# Redesigning a minibinder against a putative pre-16S rRNA nuclease

The target is a putative pre-16S rRNA nuclease from Planctomycetota.

Target sequence: MATARFIGIDYGVRRIGVAVADAETRIAVPLATLNGRNDVTRDARAMADLGEREAAGSFVVGLPLNMDGSDSLQTTLTRRFAAELERLSGRPVHLHDERLSSFAAEGVMDEAGVRTRDRKGLADRIAAQKILQAFLDAGS

Starting binder: DEEEEEEEEEELEDFLAYLKLVKNNMRHAIRDGEPREELEELRNAFYKLLDEYAGYPLDEEARRLIREIAEEFDEYLQ

A model of the two together, with the target as the first chain:
Amino acid sequence: MATARFIGIDYGVRRIGVAVADAETRIAVPLATLNGRNDVTRDARAMADLGEREAAGSFVVGLPLNMDGSDSLQTTLTRRFAAELERLSGRPVHLHDERLSSFAAEGVMDEAGVRTRDRKGLADRIAAQKILQAFLDAGS
Amino acid sequence: DEEEEEEEEEELEDFLAYLKLVKNNMRHAIRDGEPREELEELRNAFYKLLDEYAGYPLDEEARRLIREIAEEFDEYLQ
């Protein structure tokens, strides 16, 4: 019996971080970094294809709200990406408020001692992993 | 210094990427006949982006993109 998976996504305009978790283990691990395609629909199609290859049952997308809870351009683009991904994949897409997990992400990168520029793709995947793990830890 | 220059260059690259995404989303929304409210929301987000990057020295490509986006929004949202 195929095990449904969760795909975690850190949507960025130049790079898209991806993480995965099996529904049974509920442990998020980094998976990949995709290049942004300067087009939200093309980004969503690429992610829907990746989700199909990874047997995704659902997606979790980090929602980068301003600290006061208002939308930024990145927030707006992320909402549009998530809507397109749901439409193209036919799978549920959950938005996860990143303000609740930002401390944990910063701590992990600092502890590893990895410089941001030398590890941009890794940082994106770790951010996606933190987003997905926080979602799963909340009991969803 | 060299690290500060690299950080500024990356922020300009991010800004250009945002402009290109806004332009493509605007054109798709118009082509697909999205509700006016969606275009107005995208325009509002565009101007917030401009405010956020107001202190950065913009190159010719960024200035051209800004002009194109603003003019196209004005044309369609009159």

All structures and binding outcomes here were computed, not measured.

## The middle of helix 1 and its neighbours

The first trial combined p.Tyr18Phe, p.Leu21Ile, p.Asn24Asp and p.Ala45Met. Binder Tyr18 had packed against target Val13, Leu73, Gln74 and Leu77, hydrogen-bonding to Gln74. Binder Leu21 lay against target Val13, Asn38, Asp39, Val40 and Leu77. Binder Asn24 hydrogen-bonded to the backbone of target Asn38, and binder Ala45 touched target Leu73.

Here the replacements sharply lowered predicted binding, and no reliable pose emerged. Removing the tyrosine hydroxyl or adding negative charge near target Asp39 might have hurt, but neither was tested alone.

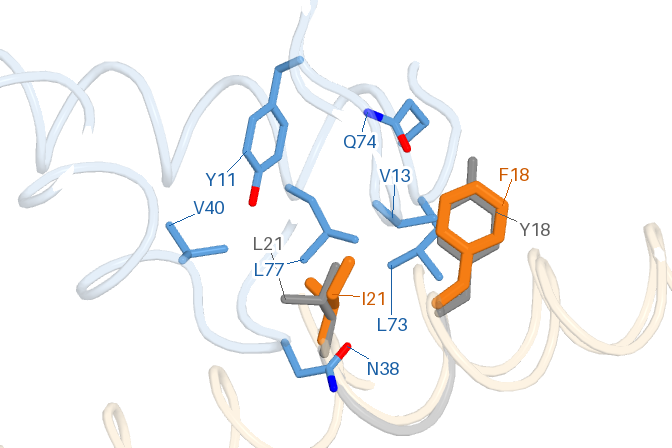
Replacements p.Leu21Ile and p.Tyr18Phe on the earlier pose near target Val13, Leu73 and Leu77, with old side chains gray, new ones orange and target residues blue. These views use one predicted model apiece and draw its polar contacts as dashes; the text follows the consensus of the predictions, so the two can differ.

The next trial changed only the leucine beside target Val13 and Leu77, through p.Leu21Pro. Predicted binding, given this replacement, dropped steeply, and the binder could not be placed with confidence. Proline lacks the amide hydrogen needed for helical hydrogen bonding, so it probably distorted helix 1.

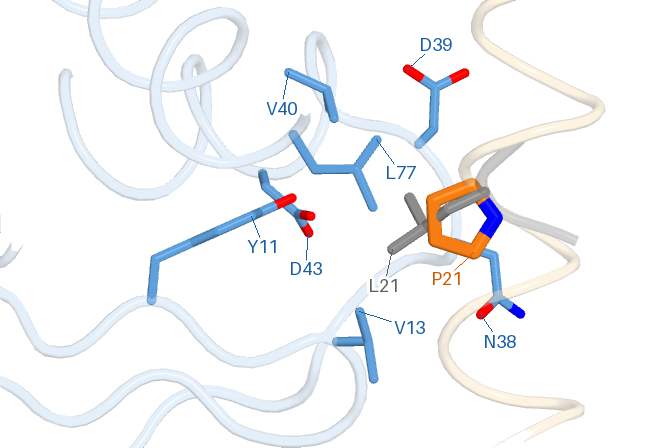
Replacement p.Leu21Pro on the earlier pose, near target Val13, Val40 and Leu77.

## The charged rim

Next came p.Glu13Ala, p.Glu34Lys, p.Glu38Lys and p.Glu41Val. Binder Glu13 and Glu34 had formed salt bridges with target Arg14 and Arg80, respectively. Binder Glu38 grazed that same Arg80, while binder Glu41 sat near the like-charged target Asp71.

With these replacements, the binder was predicted to grip far worse, and its position became uncertain. Lost salt bridges and lysines facing an arginine plausibly outweighed any relief near target Asp71.

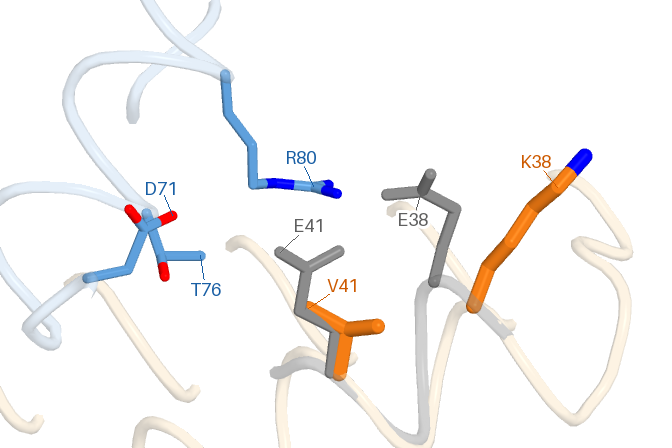
Replacements p.Glu38Lys and p.Glu41Val on the earlier pose, near target Asp71, Thr76 and Arg80.

Another trial joined p.Glu10Gln, p.Glu13Gln, p.Leu21Val and p.Ala29His. The glutamates had paired with target Lys120 and Arg14, the leucine contacted the patch around target Val13, and the alanine brushed target Arg80.

Grafting these onto the current lead, still the starting design, greatly loosened its predicted grip and left no trustworthy pose. Glutamine keeps glutamate's shape without its charge, so weaker attraction was one possible cause.

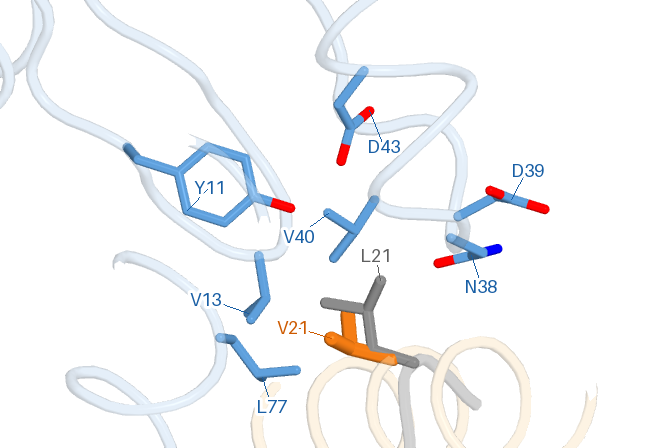
Replacement p.Leu21Val on the earlier pose, near target Val13, Asn38 and Leu77.

## The helix face from target Arg14 to Arg80

The single replacement p.Asn25Ser shortened a side chain that had touched target Val40 and Arg80 and hydrogen-bonded to the latter. Incorporating it boosted predicted affinity substantially, and this variant became the current lead.

Binder Ser25 still touched target Arg80, without the hydrogen bond. On helix 2, binder Glu41 now met target Thr76, and binder Leu42 met target Arg80. The smaller residue probably let the helices settle closer, which can be worth more than a hydrogen bond.

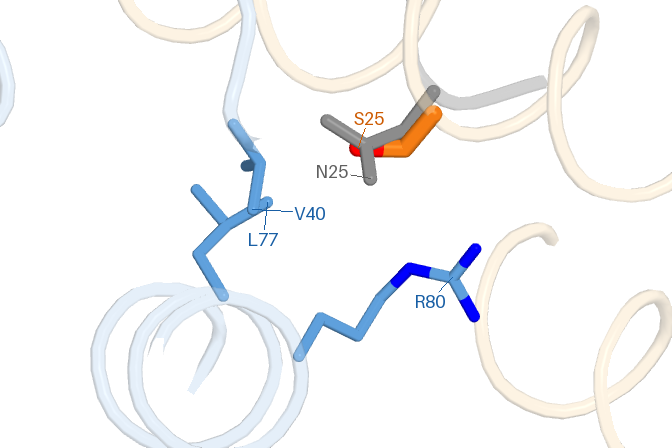
Replacement p.Asn25Ser beside target Val40, Leu77 and Arg80.

The following trial introduced p.Asp14Glu, p.Tyr18Phe, p.Leu21Pro and p.Leu49Ile. Binder Asp14 had formed a salt bridge with target Arg14, binder Tyr18 and Leu21 covered target Val13 and Leu77, and binder Leu49 touched target Leu73.

With this set, the binder was expected to bind far less tightly, and no dependable complex was modelled. Proline had already been damaging alone, so little could be learned about the other replacements.

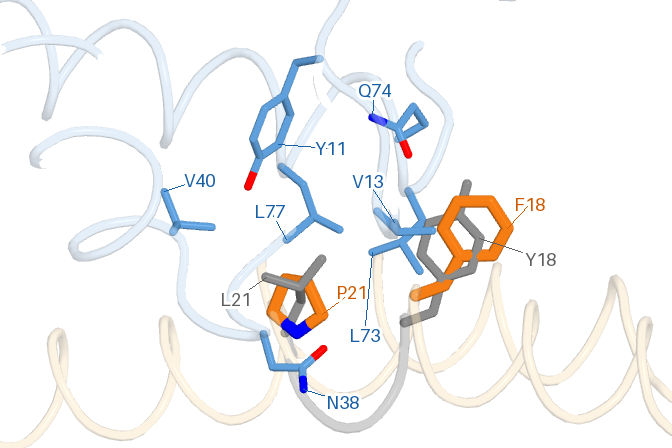
Replacements p.Leu21Pro and p.Tyr18Phe on the earlier pose, near target Val13, Gln74 and Leu77.

Then came p.Glu3Met, p.Ala17Leu, p.Lys20Phe and p.Val22Phe. Binder Glu3 had no lasting contact, while binder Ala17, Lys20 and Val22 rested on target Val13, Asn38 and Leu73, respectively. Here the replacements lowered predicted binding markedly.

Binder Leu17 additionally reached target Arg14, and binder Phe22 reached target Leu77. However, binder Tyr18 lost its packing with target Gln74, and binder Glu41 left target Thr76. The added bulk may have shifted the binder out of a better fit.

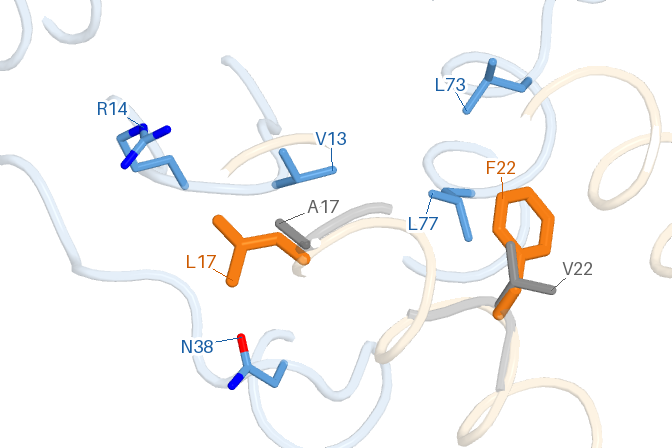
Replacements p.Ala17Leu and p.Val22Phe near target Val13, Arg14, Leu73 and Leu77.

One trial paired p.Glu10His with p.His28Arg. The glutamate had formed a salt bridge with target Lys120, and the histidine a hydrogen bond with target Asp39. Predicted binding, given this pair, fell heavily, with no convincing pose. Both changes made the binder less negative, which may have suited the target's basic rim poorly.

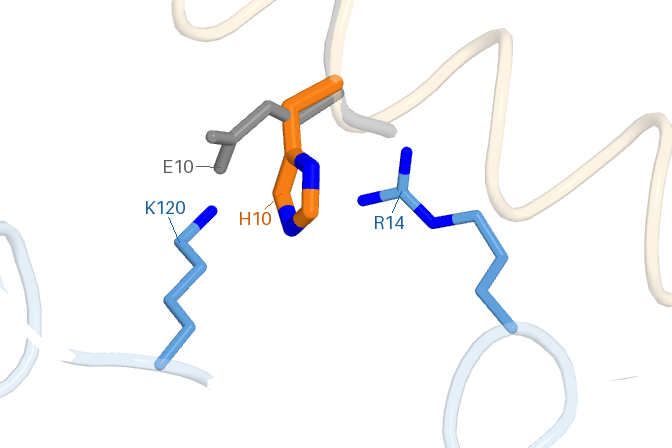
Replacement p.Glu10His on the earlier pose, near target Arg14 and Lys120.

## The hydrophobic patch and the binder's periphery

The next trial combined p.Leu21Val and p.Leu49Phe, replacing the leucine that stretched from target Val13 to Val40 and the one against target Leu73. With these, the binder was predicted to grip better, and both were carried forward.

Binder Val21 kept target Val13, Asn38 and Leu77 but released Asp39 and Val40. Binder Phe49 stayed on target Leu73. Binder Ala17 gained target Arg14 and binder Ala45 gained target Thr76, while binder Glu10 traded its salt bridge with target Lys120 for a backbone hydrogen bond with Arg14. Redistributing bulk perhaps improved the seating, though neither replacement was isolated. Valine's earlier setback had evidently depended on its context.

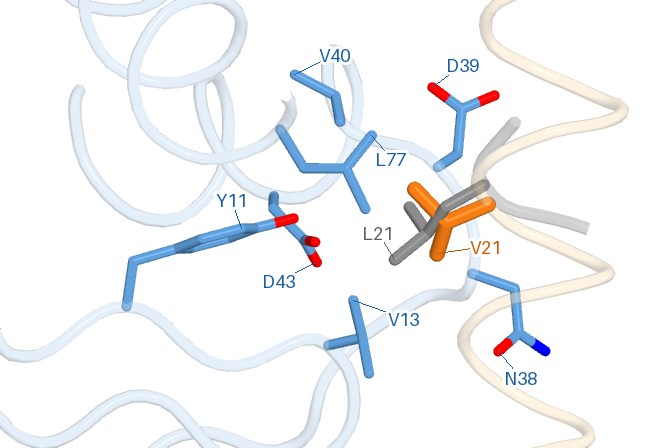
Replacement p.Leu21Val among target Val13, Asn38, Val40 and Leu77.

On helix 3, p.Arg63Lys altered a residue without stable target contacts. Grafting it onto the current lead left the predicted grip essentially unchanged, and it was not kept. The lysine preserved the charge and likewise stayed off the interface.

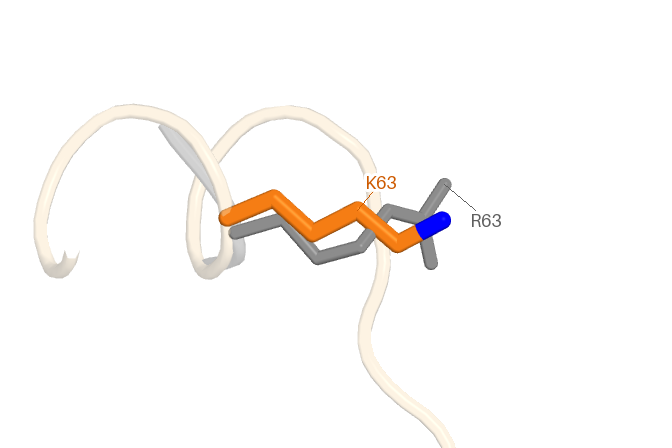
Replacement p.Arg63Lys, with no target residue close enough to draw.

Next were p.Ala17Ser, p.Tyr18Gly, p.Ala45Gly and p.Phe49Leu. Binder Ala17 had touched target Val13 and Arg14, and the other residues all packed against target Leu73. Incorporating the set reduced predicted affinity severely.

Binder Ser17 retained only target Arg14, the glycines scarcely reached the target, and binder Leu49 remained on target Leu73. New contacts, including a salt bridge from binder Glu38 to target Arg80, did not compensate. Losing the tyrosine ring probably uncovered the hydrophobic patch, and glycine also tends to destabilize helices.

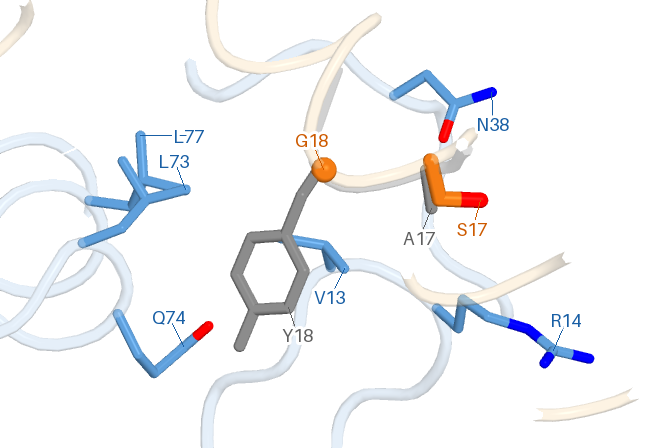
Replacements p.Tyr18Gly and p.Ala17Ser near target Val13, Arg14, Leu73 and Gln74.

## The edge around target Asp39, Arg80 and Glu84

A further trial brought together p.Asp14Pro, p.His28Leu, p.Leu42Met and p.Lys48Gln. Binder Asp14 had paired with target Arg14, and binder His28 with target Asp39. Binder Leu42 and Lys48 only skimmed the target, near its Thr76 and Asp71, respectively.

With these replacements, the binder was expected to bind much less tightly, and its pose was unresolved. Proline was the likeliest culprit, since it removed a salt bridge and fell within helix 1.

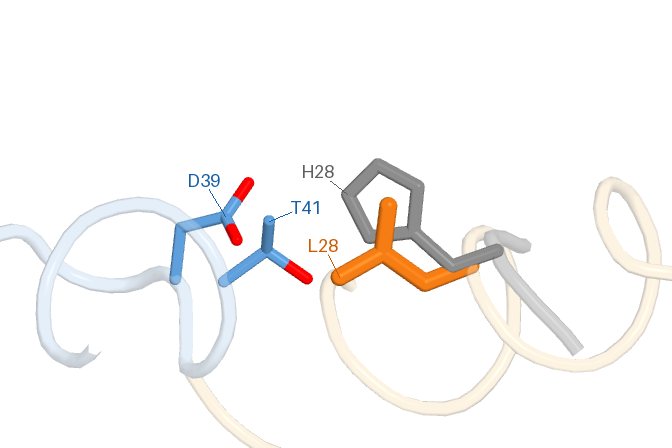
Replacement p.His28Leu on the earlier pose, near target Asp39 and Thr41.

Then p.His28Phe was tried with p.Asp32Glu, p.Glu37Ser and p.Tyr76Ala. Only the histidine, hydrogen-bonded to target Asp39, had made a persistent contact. Here the replacements raised predicted binding, and all entered the current lead.

Binder Phe28 packed against target Glu84, perhaps along the nonpolar stem of that side chain. The other new residues stayed clear of the target. That made phenylalanine the plausible contributor, although indirect effects on the fold could not be excluded.

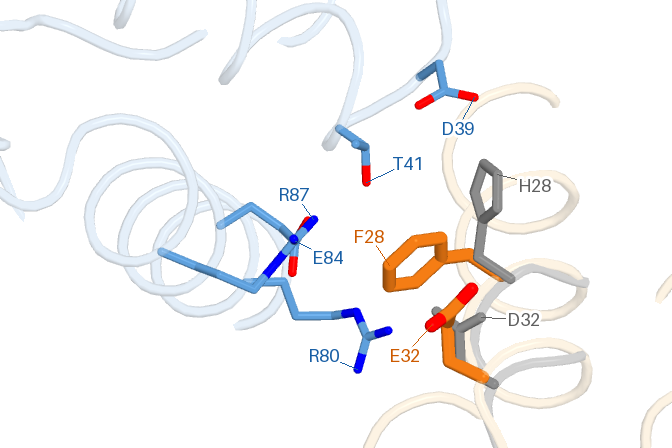
Replacements p.His28Phe and p.Asp32Glu, with target Asp39, Arg80 and Glu84.

The pair p.Phe28Met and p.Phe49Tyr replaced the rings lying on target Glu84 and Leu73. Predicted binding, given both, stayed roughly level, so the current lead stood. Each new residue kept its partner, although binder Asn24 stopped packing against target Asp39. These sites apparently accepted more than one large, uncharged side chain.

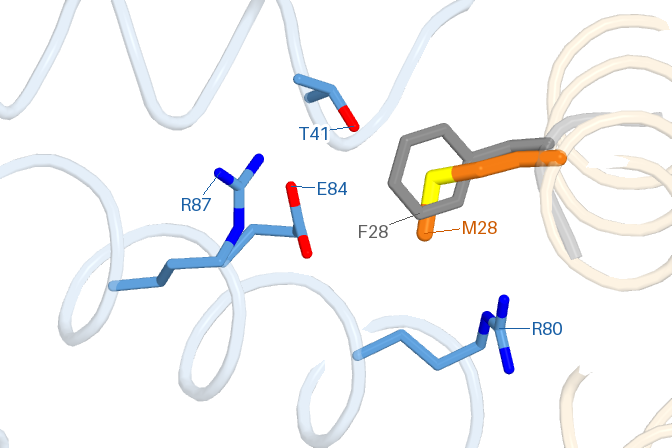
Replacement p.Phe28Met near target Thr41, Arg80, Glu84 and Arg87.

Another set comprised p.Lys20Glu, p.Asn24Asp, p.Ala29Val and p.Glu38Arg. Binder Lys20 and Asn24 had engaged target Asn38, with the binder's asparagine also touching target Asp39. Binder Ala29 and Glu38 lay at the fringe of target Arg80.

With this set, the modelled grip was far worse, and no credible pose remained. Repulsion was a reasonable explanation, with new acids near target Asp39 and a new arginine near target Arg80.

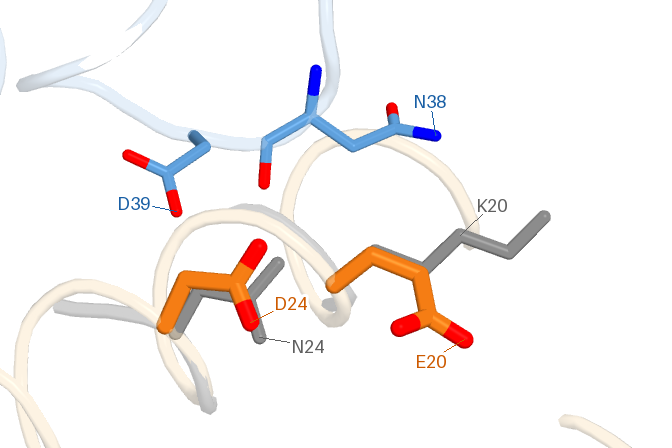
Replacements p.Asn24Asp and p.Lys20Glu on the earlier pose, near target Asn38 and Asp39.

In p.Ser25Glu with p.Glu34Pro, the serine had by now only lightly touched target Val40, Leu77 and Arg80, while the loop glutamate formed a salt bridge with that arginine. Grafting the pair onto the current lead loosened its predicted grip.

Binder Glu25 and Glu38 bridged to target Arg80, but the former also approached the like-charged target Asp39. Binder Pro34 made no stable contact, and binder Phe28 left target Glu84. Crowding and repulsion may have outweighed the new salt bridges.

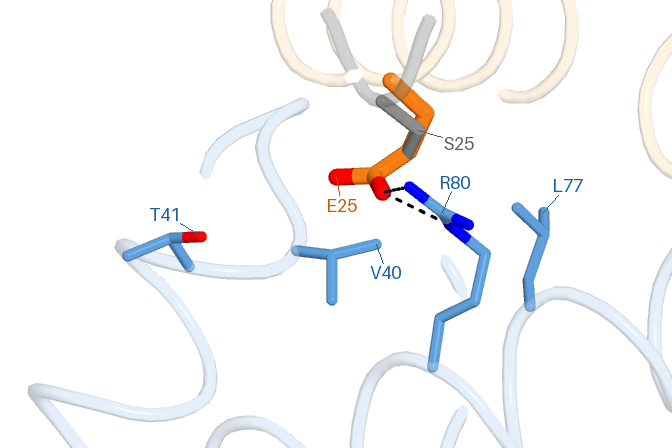
Replacement p.Ser25Glu near target Val40, Thr41, Leu77 and Arg80.

## The complete interface

The best design carried p.Leu21Val, p.Asn25Ser, p.His28Phe, p.Asp32Glu, p.Glu37Ser, p.Leu49Phe and p.Tyr76Ala. It had a confidently modelled interface and was predicted to bind far better than the starting design.

Final binder: DEEEEEEEEEELEDFLAYLKVVKNSMRFAIREGEPRSELEELRNAFYKFLDEYAGYPLDEEARRLIREIAEEFDEALQ

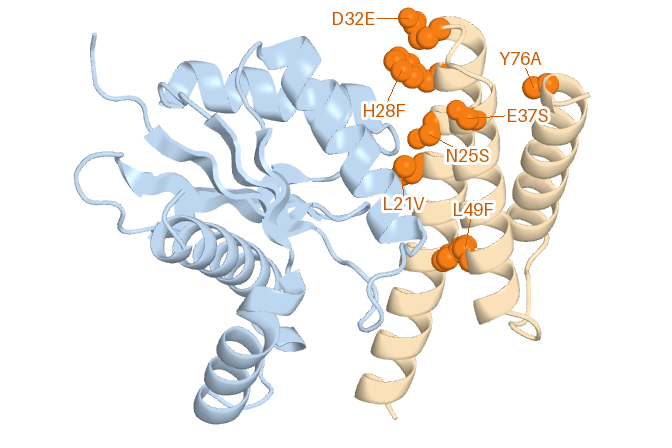
The whole final complex, with the target pale blue, the binder pale orange and side chains differing from the start as orange spheres.

The predictions favored covering target Val13, Leu73 and Leu77 with binder Tyr18, flanked by compact Ala17, Val21, Val22 and Ala45. The clearest single gain came from a small serine at binder position 25. Large, uncharged side chains suited binder positions 28 and 49, against target Glu84 and Leu73.

Around that core, the favored design kept acidic binder residues 10, 13 and 14 beside target Arg14, binder Glu34 opposite target Arg80, and neutral binder Asn24 against the backbone of target Asn38. The predictions argued against proline within helix 1 and, less directly because those replacements came in groups, against stripping or overfilling the core, putting acids near target Asp39, or putting positive charge near target Arg80.